Student: One leucine stands out on the target, the archaeal sulfurtransferase complex subunit TusB: it ends a helix just before a run of charged loop residues. The target reads: MKTILFLNKLDPQAISLAEALREKGEEVDAVLIQDAVYLALRGGRYSADVERAVENGVRFYLLENDVEKRGIRHKLTADPELVDYDALVELLLREDRRVLNL

The starting antibody Fv reads: VH: QVQLVQSGGEVKKPGASVKVSCKASGYTSDIQLFSWVRQAPGQGLEWMGWIFPIIGTTKYAQKVQGRVSMTIDTHTSTANMELRSLRSDDTAVYYCAKHTFGDNPDGDAHEMGVWGQGTTVTVSS VL: DVVMTQSPLSLPVTLGQPASISCRSSQSDLDDDDNDNLSWFQQRPGQSPRRLIYKVSNRLSGVPDRFSGSGSGTDFTLKISRVEAEDVGVYYCMQRIGTKNTFGGGTKVEIK

Structure prediction before any mutation:
Amino acid sequence: MKTILFLNKLDPQAISLAEALREKGEEVDAVLIQDAVYLALRGGRYSADVERAVENGVRFYLLENDVEKRGIRHKLTADPELVDYDALVELLLREDRRVLNL
Amino acid sequence: QVQLVQSGGEVKKPGASVKVSCKASGYTSDIQLFSWVRQAPGQGLEWMGWIFPIIGTTKYAQKVQGRVSMTIDTHTSTANMELRSLRSDDTAVYYCAKHTFGDNPDGDAHEMGVWGQGTTVTVSS
Amino acid sequence: DVVMTQSPLSLPVTLGQPASISCRSSQSDLDDDDNDNLSWFQQRPGQSPRRLIYKVSNRLSGVPDRFSGSGSGTDFTLKISRVEAEDVGVYYCMQRIGTKNTFGGGTKVEIK
């Protein structure tokens, strides 16, 4: 099973869900937009959780525009992939996976 | 499940504009992607574009670029397509379609998985 | 600009016989990881289109197993193993490259 976790709010429980799905052998992509990009803020409240999730095989995608608007591009932990609008939509349009809106 | 209900048919003069509405009812998530497809009489389907409202982005087919605007009223879950500077060859049935994302409750992700009933726009002098 | 060419344009078929519809894309080198994003749609007379097949060969839920898709690269085929009266209509392929979609010209299936 391939799952995209789509977050537009700062919700740390999404990280726990991502790791639980990985433990079940699913491929997990976490797509962060808007304030959810702050989950990956280096030194932030949840940076250790994001780093652990990446070590467990979760892939993080952040909307580049939201990262740039917030001035945190050079302050991200775990080296997430930054995507523009087209790349984000392409990712969401893939039909071999489910998208869970958190 | 999700149903798409479109606005009624319209007759327009060349040079006018038309706005076709598409209301989604039933389950809707914050992730919504609406596509517009038209079909001229006796002709095939023509993709016009999509709107992804949560990030406020659109993509338009080159043939209608510059004349089309797609918007959504998230309060009413109503997608709108406006086509300006109408020509007689814009006479068509206009369909909206919605991507399903495989989240609660259907579990299946399909581009243009749900279609509206179509709206006939006739452009004549 | 992608051009999708379907053949035949019209396909009269006897009930219970197979039907085969061809779709060719003008882009011979599909780049990236598009996974051959090729779909098939059915439009019955007087109805809205409905999607039958996604990613070349995968049926949507509720689509009868007499419909099957195949192909790769630029050449794709939709088959109906035993045509039924309800299968009358126009069939369209659609390719997505990136976030843009292009429909084929359609193939009209009718009972002779």
């Amino acid at each position: 099973m391939k799952t995209i976790l789509f977050l537009n709010k700062l919700d740390p429980q999404a990280i726990s869900l991502a790791e639980a799905l990985r433990e079940k052998g699913e491929e997990v992509d976490a797509v962060l937009i808007q304030d959810a990009v702050y989950l990956a803020l280096r030194g932030g409240r949840y940076s250790a959780d994001v780093e652990r999730a990446v070590e467990n095989g979760v892939r993080f995608y952040l909307l580049e525009n939201d990262v740039e608007k917030r001035g945190i591009r050079h302050k991200l932990t775990a080296d997430p992939e930054l995507v523009d609008y087209d790349a984000l939509v392409e990712l969401l349009l893939r039909e071999d996976r489910r998208v869970l809106n958190l | 499940q999700v149903q798409l209900v479109q606005s009624g048919g319209e007759v327009k003069k060349p040079g006018a504009s038309v706005k076709v509405s598409c209301k989604a009812s039933g389950y809707t998530s914050d992730i919504q992607l609406f596509s517009w497809v038209r079909q001229a009489p006796g002709q095939g389907l023509e993709w016009m574009g999509w709107i992804f409202p949560i990030i406020g982005t659109t993509k338009y087919a080159q043939k209608v670029q510059g004349r089309v605007s797609m918007t959504i009223d998230t309060h009413t879950s109503t997608a709108n397509m406006e086509l300006r500077s109408l020509r007689s060859d814009d006479t068509a049935v206009y369909y909206c379609a919605k991507h399903t994302f495989g989240d609660n409750p259907d579990g299946d992700a399909h581009e243009m998985g749900v279609w509206g009933q179509g709206t006939t726009v006739t452009v004549s002098s | 600009d992608v051009v999708m060419t379907q053949s035949p344009l019209s396909l009269p078929v006897t009930l219970g016989q197979p039907a085969s519809i061809s779709c060719r894309s003008s882009q011979s080198d599909l780049d990236d990881d598009d996974n051959d994003n090729l779909s098939w749609f059915q439009q019955r007379p007087g109805q809205s289109p409905r999607r039958l097949i996604y990613k070349v060969s995968n049926r949507l839920s509720g689509v009868p197993d007499r419909f099957s898709g195949s192909g790769s690269g630029t050449d794709f085929t939709l088959k109906i193993s035993r045509v039924e009266a309800e299968d009358v209509g126009v069939y369209y392929c659609m390719q997505r490259i990136g976030t843009k979609n292009t429909f084929g010209g359609g193939t009209k299936v009718e009972i002779k």

How does it meet that leucine?

Tutor: That is L93, touched by VH L33, VH H99, VH E111 and VL R96. Numbering is sequential along each chain, and residues without VH or VL are the target's. Every structure and outcome here comes from computation, with nothing measured at the bench.

Student: How would VH I31L + VH F52W + VL Y54R + VL T99W change engagement with the target?

Tutor: It is predicted to weaken, so the start remains the running best. VH L31 in CDR-H1 keeps F6 and N101, VH W52 in CDR-H2 adds L93, and framework VL R54 still meets E95. But VL W99 in CDR-L3 loses its predecessor's packing on V89 and E90, and VL K55 loses its salt bridge to D96. Those losses may outweigh the gain.

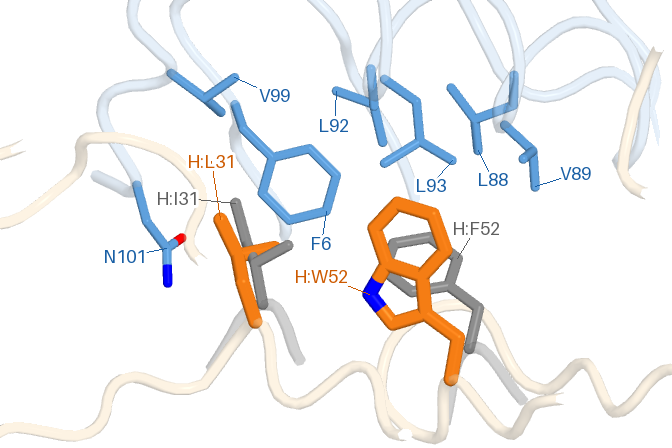
VH F52W and VH I31L near target F6, V89, L92 and N101, with old side chains gray, new ones orange and target residues blue. The close-ups each come from a single predicted structure, whose polar contacts are dashed; the description keeps to bonds found in a majority of the models.

Student: Would VH A109Y + VL N37Y compromise the hold?

Tutor: Unlikely; the predicted hold tightens, and this mutant becomes the running best. In CDR-H3, an alanine that only grazed the loop becomes a tyrosine lying against E95, D96 and R97. In CDR-L1, VL Y37 reaches R94, where asparagine had no lasting contact. Aromatic rings can cover the carbon stems of charged side chains, which may explain the joint gain.

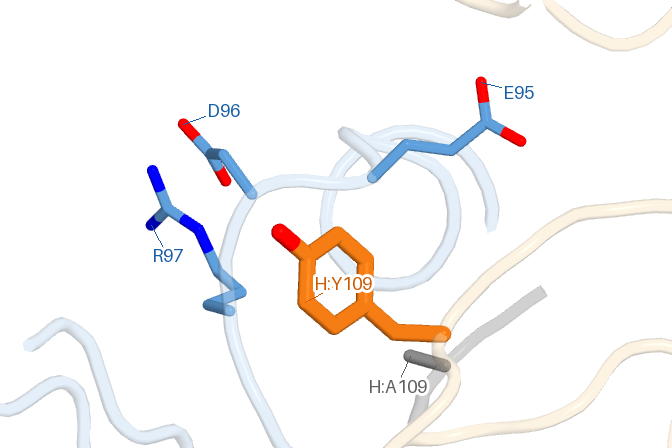
VH A109Y beside target E95, D96 and R97.

Student: True or false: VH L33M + VL T99K would boost affinity.

Tutor: False; predicted affinity falls below the running best. VH M33 in CDR-H1 firms up a faint contact with L93, and VL K99 adds a salt bridge to E90, while VH I55 loses I33. The contacts do not readily explain the decline.

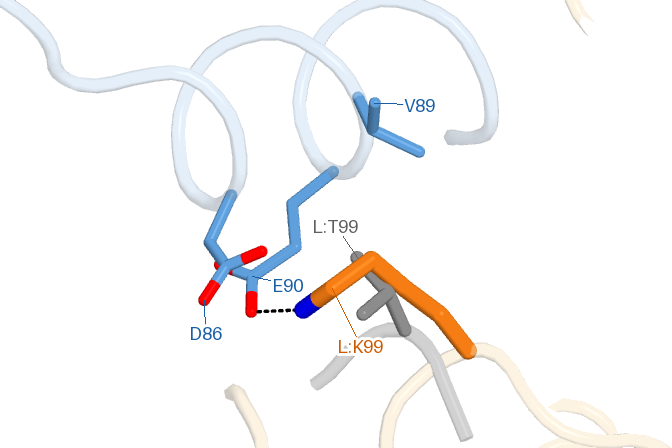
VL T99K beside target D86, V89 and E90.

Student: What does VH I31K + VH H110Y do to engagement?

Tutor: It weakens in the model. VH K31 keeps F6 and N101 and adds hydrogen bonds to N8 and the L102 backbone, while position VH 110 in CDR-H3 only brushes E95 either way. VH I54 loses F6. Placing a charge beside that hydrophobic ring may cost more than the bonds return.

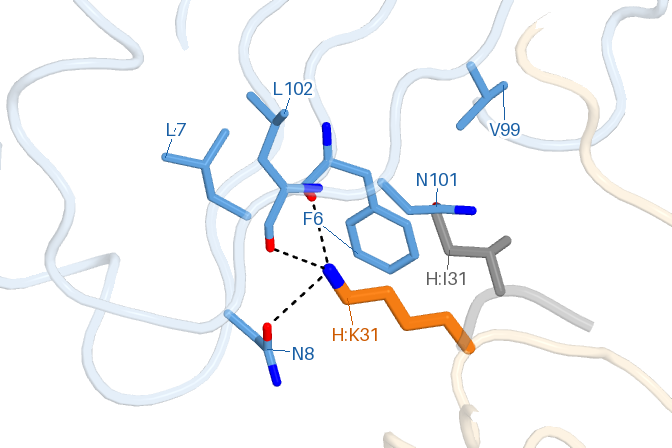
VH I31K near target F6, N8, N101 and L102.

Student: Is the hold at risk from VL D33L + VL Y54G?

Tutor: Yes, it is expected to loosen. VL D33 in CDR-L1 trades its salt bridge with R94 for simple packing, and glycine removes the ring that rested on E95. Either loss could matter.

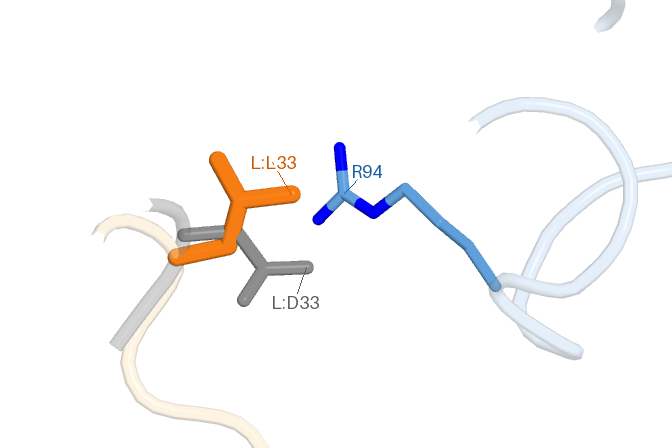
VL D33L beside target R94.

Student: True or false: VH F101Y + VH E111R + VL R96W + VL T99E would raise affinity.

Tutor: False; predicted affinity drops sharply, and no reliable binding arrangement emerges. In the running best, VH F101 in CDR-H3 packs against L92 and V99, VH E111 hydrogen-bonds with E95, and VL R96 in CDR-L3 grips L93 and its backbone. VL E99 would also bring an acid near D86 and E90. The causes cannot be separated.

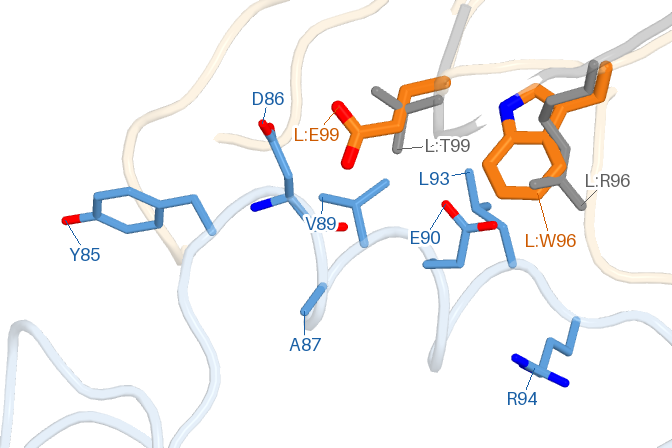
VL T99E and VL R96W near target D86, V89, E90 and L93.

Student: How would VH D30G + VH K59R + VL R96G + VL G98L affect engagement?

Tutor: The model has it weakening greatly. VH R59 in CDR-H2 preserves the salt bridge to D86, but VH G30 in CDR-H1 gives up a hydrogen bond to N101, and VL G96 loses both the packing and the bond at L93. VL L98 in CDR-L3 finds no stable partner. Stripping away two interacting side chains is a plausible cause.

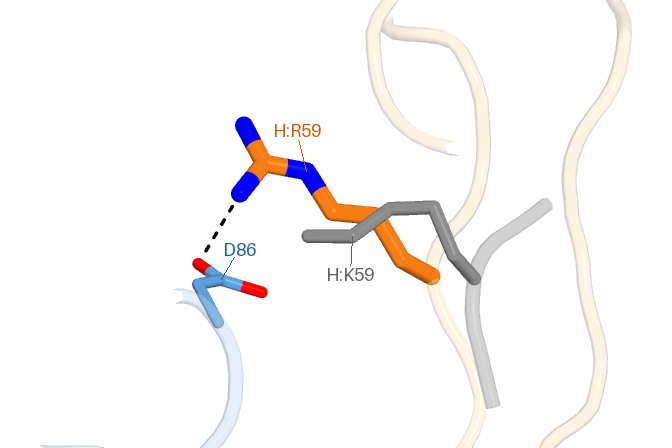
VH K59R beside target D86.

Student: Would VH F52Q + VL G98L undermine the hold?

Tutor: Yes, severely, by prediction. Glutamine loses the phenylalanine's contacts with V89 and L92, while VL L98 merely skims E90, as glycine did. VH Y109 also slips off E95 and D96. A polar amide probably suits this hydrophobic helix face poorly, though the VL replacement may contribute.

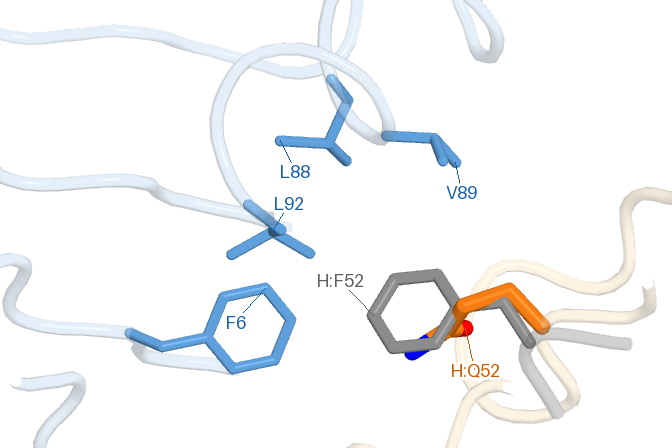
VH F52Q near target L88, V89 and L92.

Student: True or false: VH D30N + VH I31L + VH I55T + VH D103L would improve affinity.

Tutor: True; predicted affinity rises, and all four carry into the new running best. VH D103 in CDR-H3 hardly reached V99, whereas leucine packs along E95, D96 and R97 and forms a backbone-to-backbone hydrogen bond with R97, partly taking over from VH Y109. Removing an acid near that loop's two acids may help. VH L31 adds V99, while VH N30 loses the bond to N101 and VH T55 in CDR-H2 keeps Y85 but loses I33. No single replacement can claim the gain.

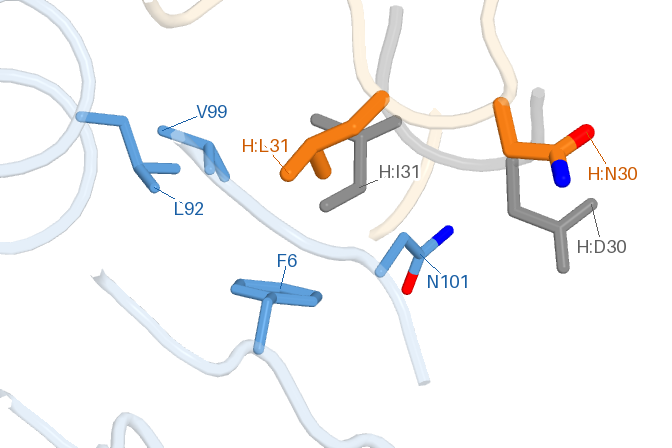
VH I31L and VH D30N near target F6, V99 and N101.

Student: How does engagement respond to VH L33Y + VL K55W?

Tutor: It is predicted to weaken greatly. VH Y33 keeps L93 but loses V89, and VL W55 in CDR-L2 shifts its packing from E95 to D96. VH W50 also leaves V89, and VH F52 leaves L88 and L92, both moving onto L93. The added bulk may push the binder out of register along the helix.

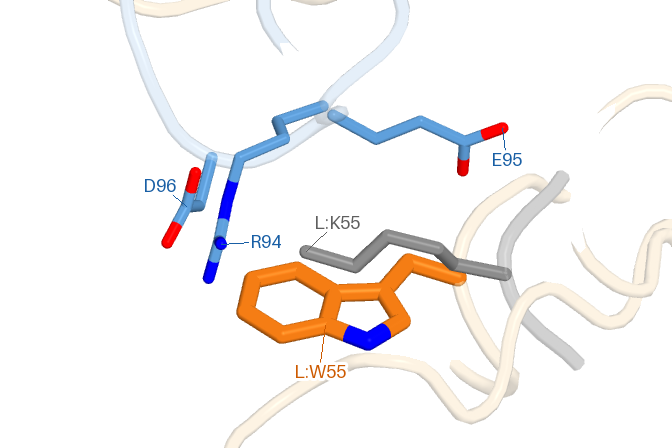
VL K55W beside target R94, E95 and D96.

Student: Would VH F52K + VH L103A compromise the hold?

Tutor: Yes, the predicted loss is large, with no trustworthy pose. Lysine would put a charge where a ring covered L88, V89 and L92, and alanine is probably too short to span E95 through R97.

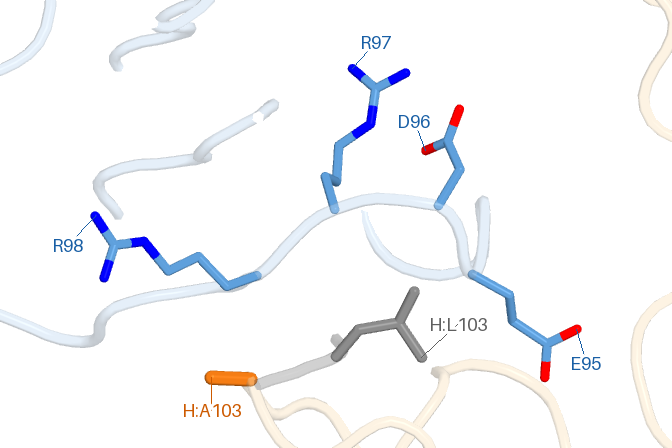
VH L103A laid onto the earlier design's pose, beside target E95, D96 and R97.

Student: True or false: VH L31P + VH F52I + VH F101Y + VH L103K would boost affinity.

Tutor: False; computed affinity falls steeply, and the model cannot place the binder with confidence. All four original side chains pack on the target, from F6 across the helix to the loop. Proline restricts the backbone, isoleucine lacks the flat ring, tyrosine adds a hydroxyl near L92 and V99, and lysine brings charge near R97. Any might be responsible.

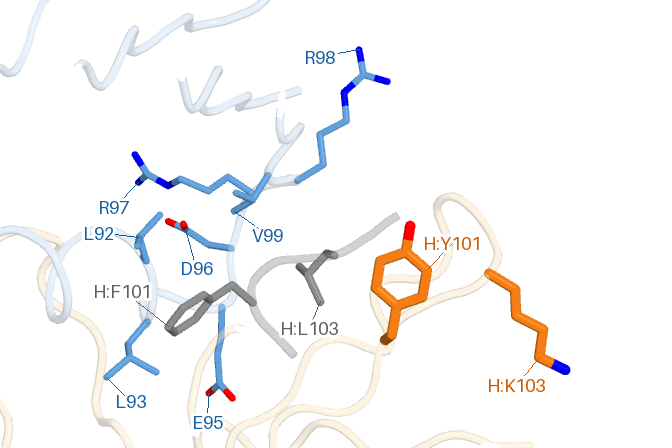
VH F101Y and VH L103K laid onto the earlier design's pose, near target L92, L93, R97 and V99.

Student: How would VH W50I + VL R96S change engagement?

Tutor: It weakens greatly in the prediction, leaving no dependable pose. VH W50 in CDR-H2 rested on V89 and VL R96 held L93, and the smaller side chains probably cannot reach as well. Tryptophan, glycine and serine at VL 96 all accompany large losses, which suggests arginine matters, though it is never replaced alone.

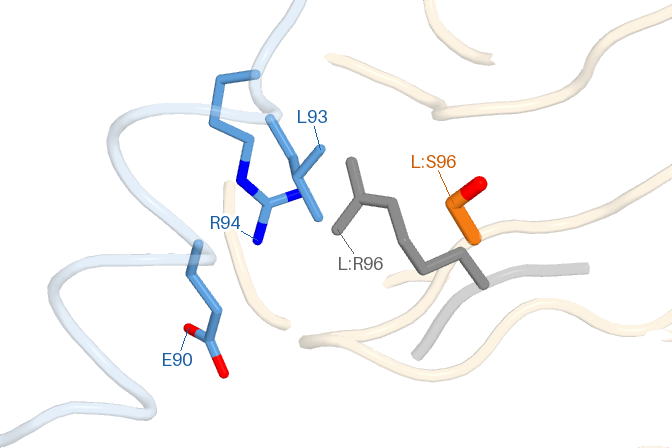
VL R96S near target E90, L93 and R94.

Student: Would VH L31G + VH I54M + VH G102S + VL D33Y loosen the hold?

Tutor: Yes, the modelled hold is far weaker. VH M54 in CDR-H2 adds I33, and VH S102 in CDR-H3 bonds to the V99 backbone. However, VH G31 abandons F6 and V99, and VL Y33 keeps only packing on R94. As with VL D33L, losing that salt bridge may hurt, and so may uncovering the hydrophobic strand residues.

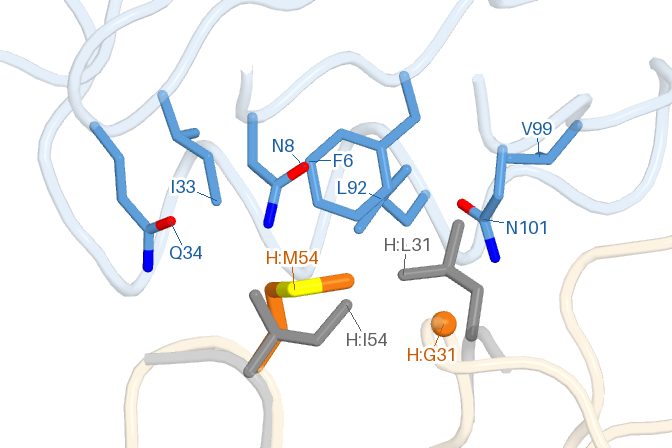
VH I54M and VH L31G near target F6, I33, V99 and N101.

Student: True or false: VH H99T + VH H110G would increase affinity.

Tutor: True; predicted affinity goes up, making this the running best. Neither CDR-H3 histidine had a persistent target contact, and their successors only graze L93 and E95. Yet VH E111 regains its packing on L93 and its hydrogen bond with E95. Smaller neighbours may let the loop settle closer, an indirect effect.

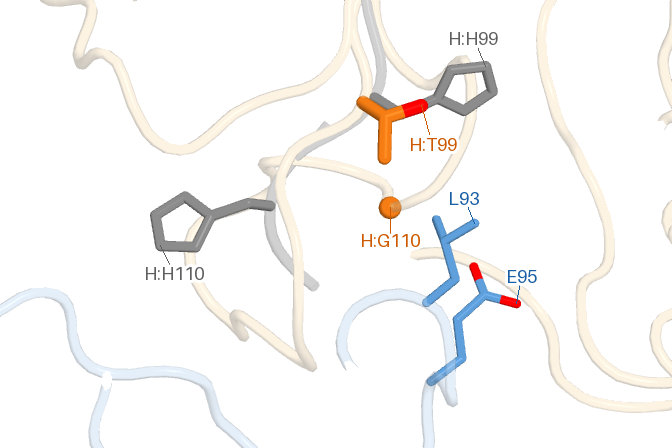
VH H99T and VH H110G near target L93 and E95.

Student: Which design comes out best overall?

Tutor: That one, with a confidently modelled interface and predicted binding far better than the start. It carries VH D30N + VH I31L + VH I55T + VH H99T + VH D103L + VH A109Y + VH H110G + VL N37Y, and reads: VH: QVQLVQSGGEVKKPGASVKVSCKASGYTSNLQLFSWVRQAPGQGLEWMGWIFPITGTTKYAQKVQGRVSMTIDTHTSTANMELRSLRSDDTAVYYCAKTTFGLNPDGDYGEMGVWGQGTTVTVSS VL: DVVMTQSPLSLPVTLGQPASISCRSSQSDLDDDDNDYLSWFQQRPGQSPRRLIYKVSNRLSGVPDRFSGSGSGTDFTLKISRVEAEDVGVYYCMQRIGTKNTFGGGTKVEIK

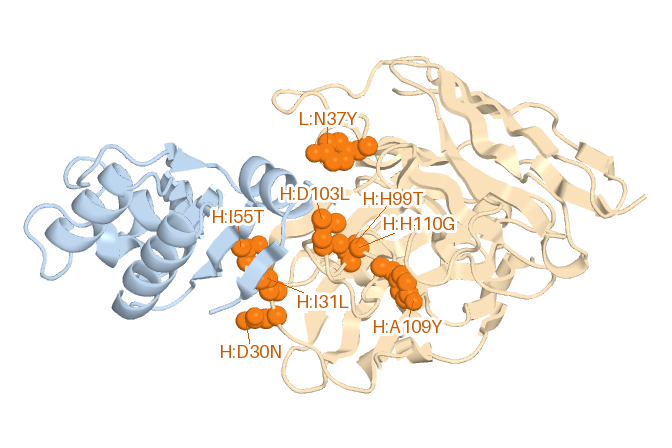
The whole final complex, with the target pale blue, the binder pale orange and side chains differing from the start as orange spheres.

Student: So what does this target want from a binder?

Tutor: The predictions favor hydrophobic cover over L88, V89, L92 and L93, supplied by the rings of VH W50, VH F52 and VH F101, with leucine at VH 33. They favor arginine at VL 96, which both packs on L93 and bonds to its backbone, and aliphatic side chains at VH 31 and VH 54 against F6.

At the charged loop, they favor packing from VH L103, VL Y37 and VL Y54, alongside salt bridges from VL D33 to R94 and VL R51 to E95. VH K59 pairs with D86 on the helix. Small residues appear to suit VH 99, VH 110 and VL 99.

They disfavor polar or charged replacements on the hydrophobic patch, shrinking the side chains that cover it, and extra bulk at VH 33. An added salt bridge or hydrogen bond does not guarantee a better prediction. Since every mutant combines replacements, these preferences for individual positions remain inferences.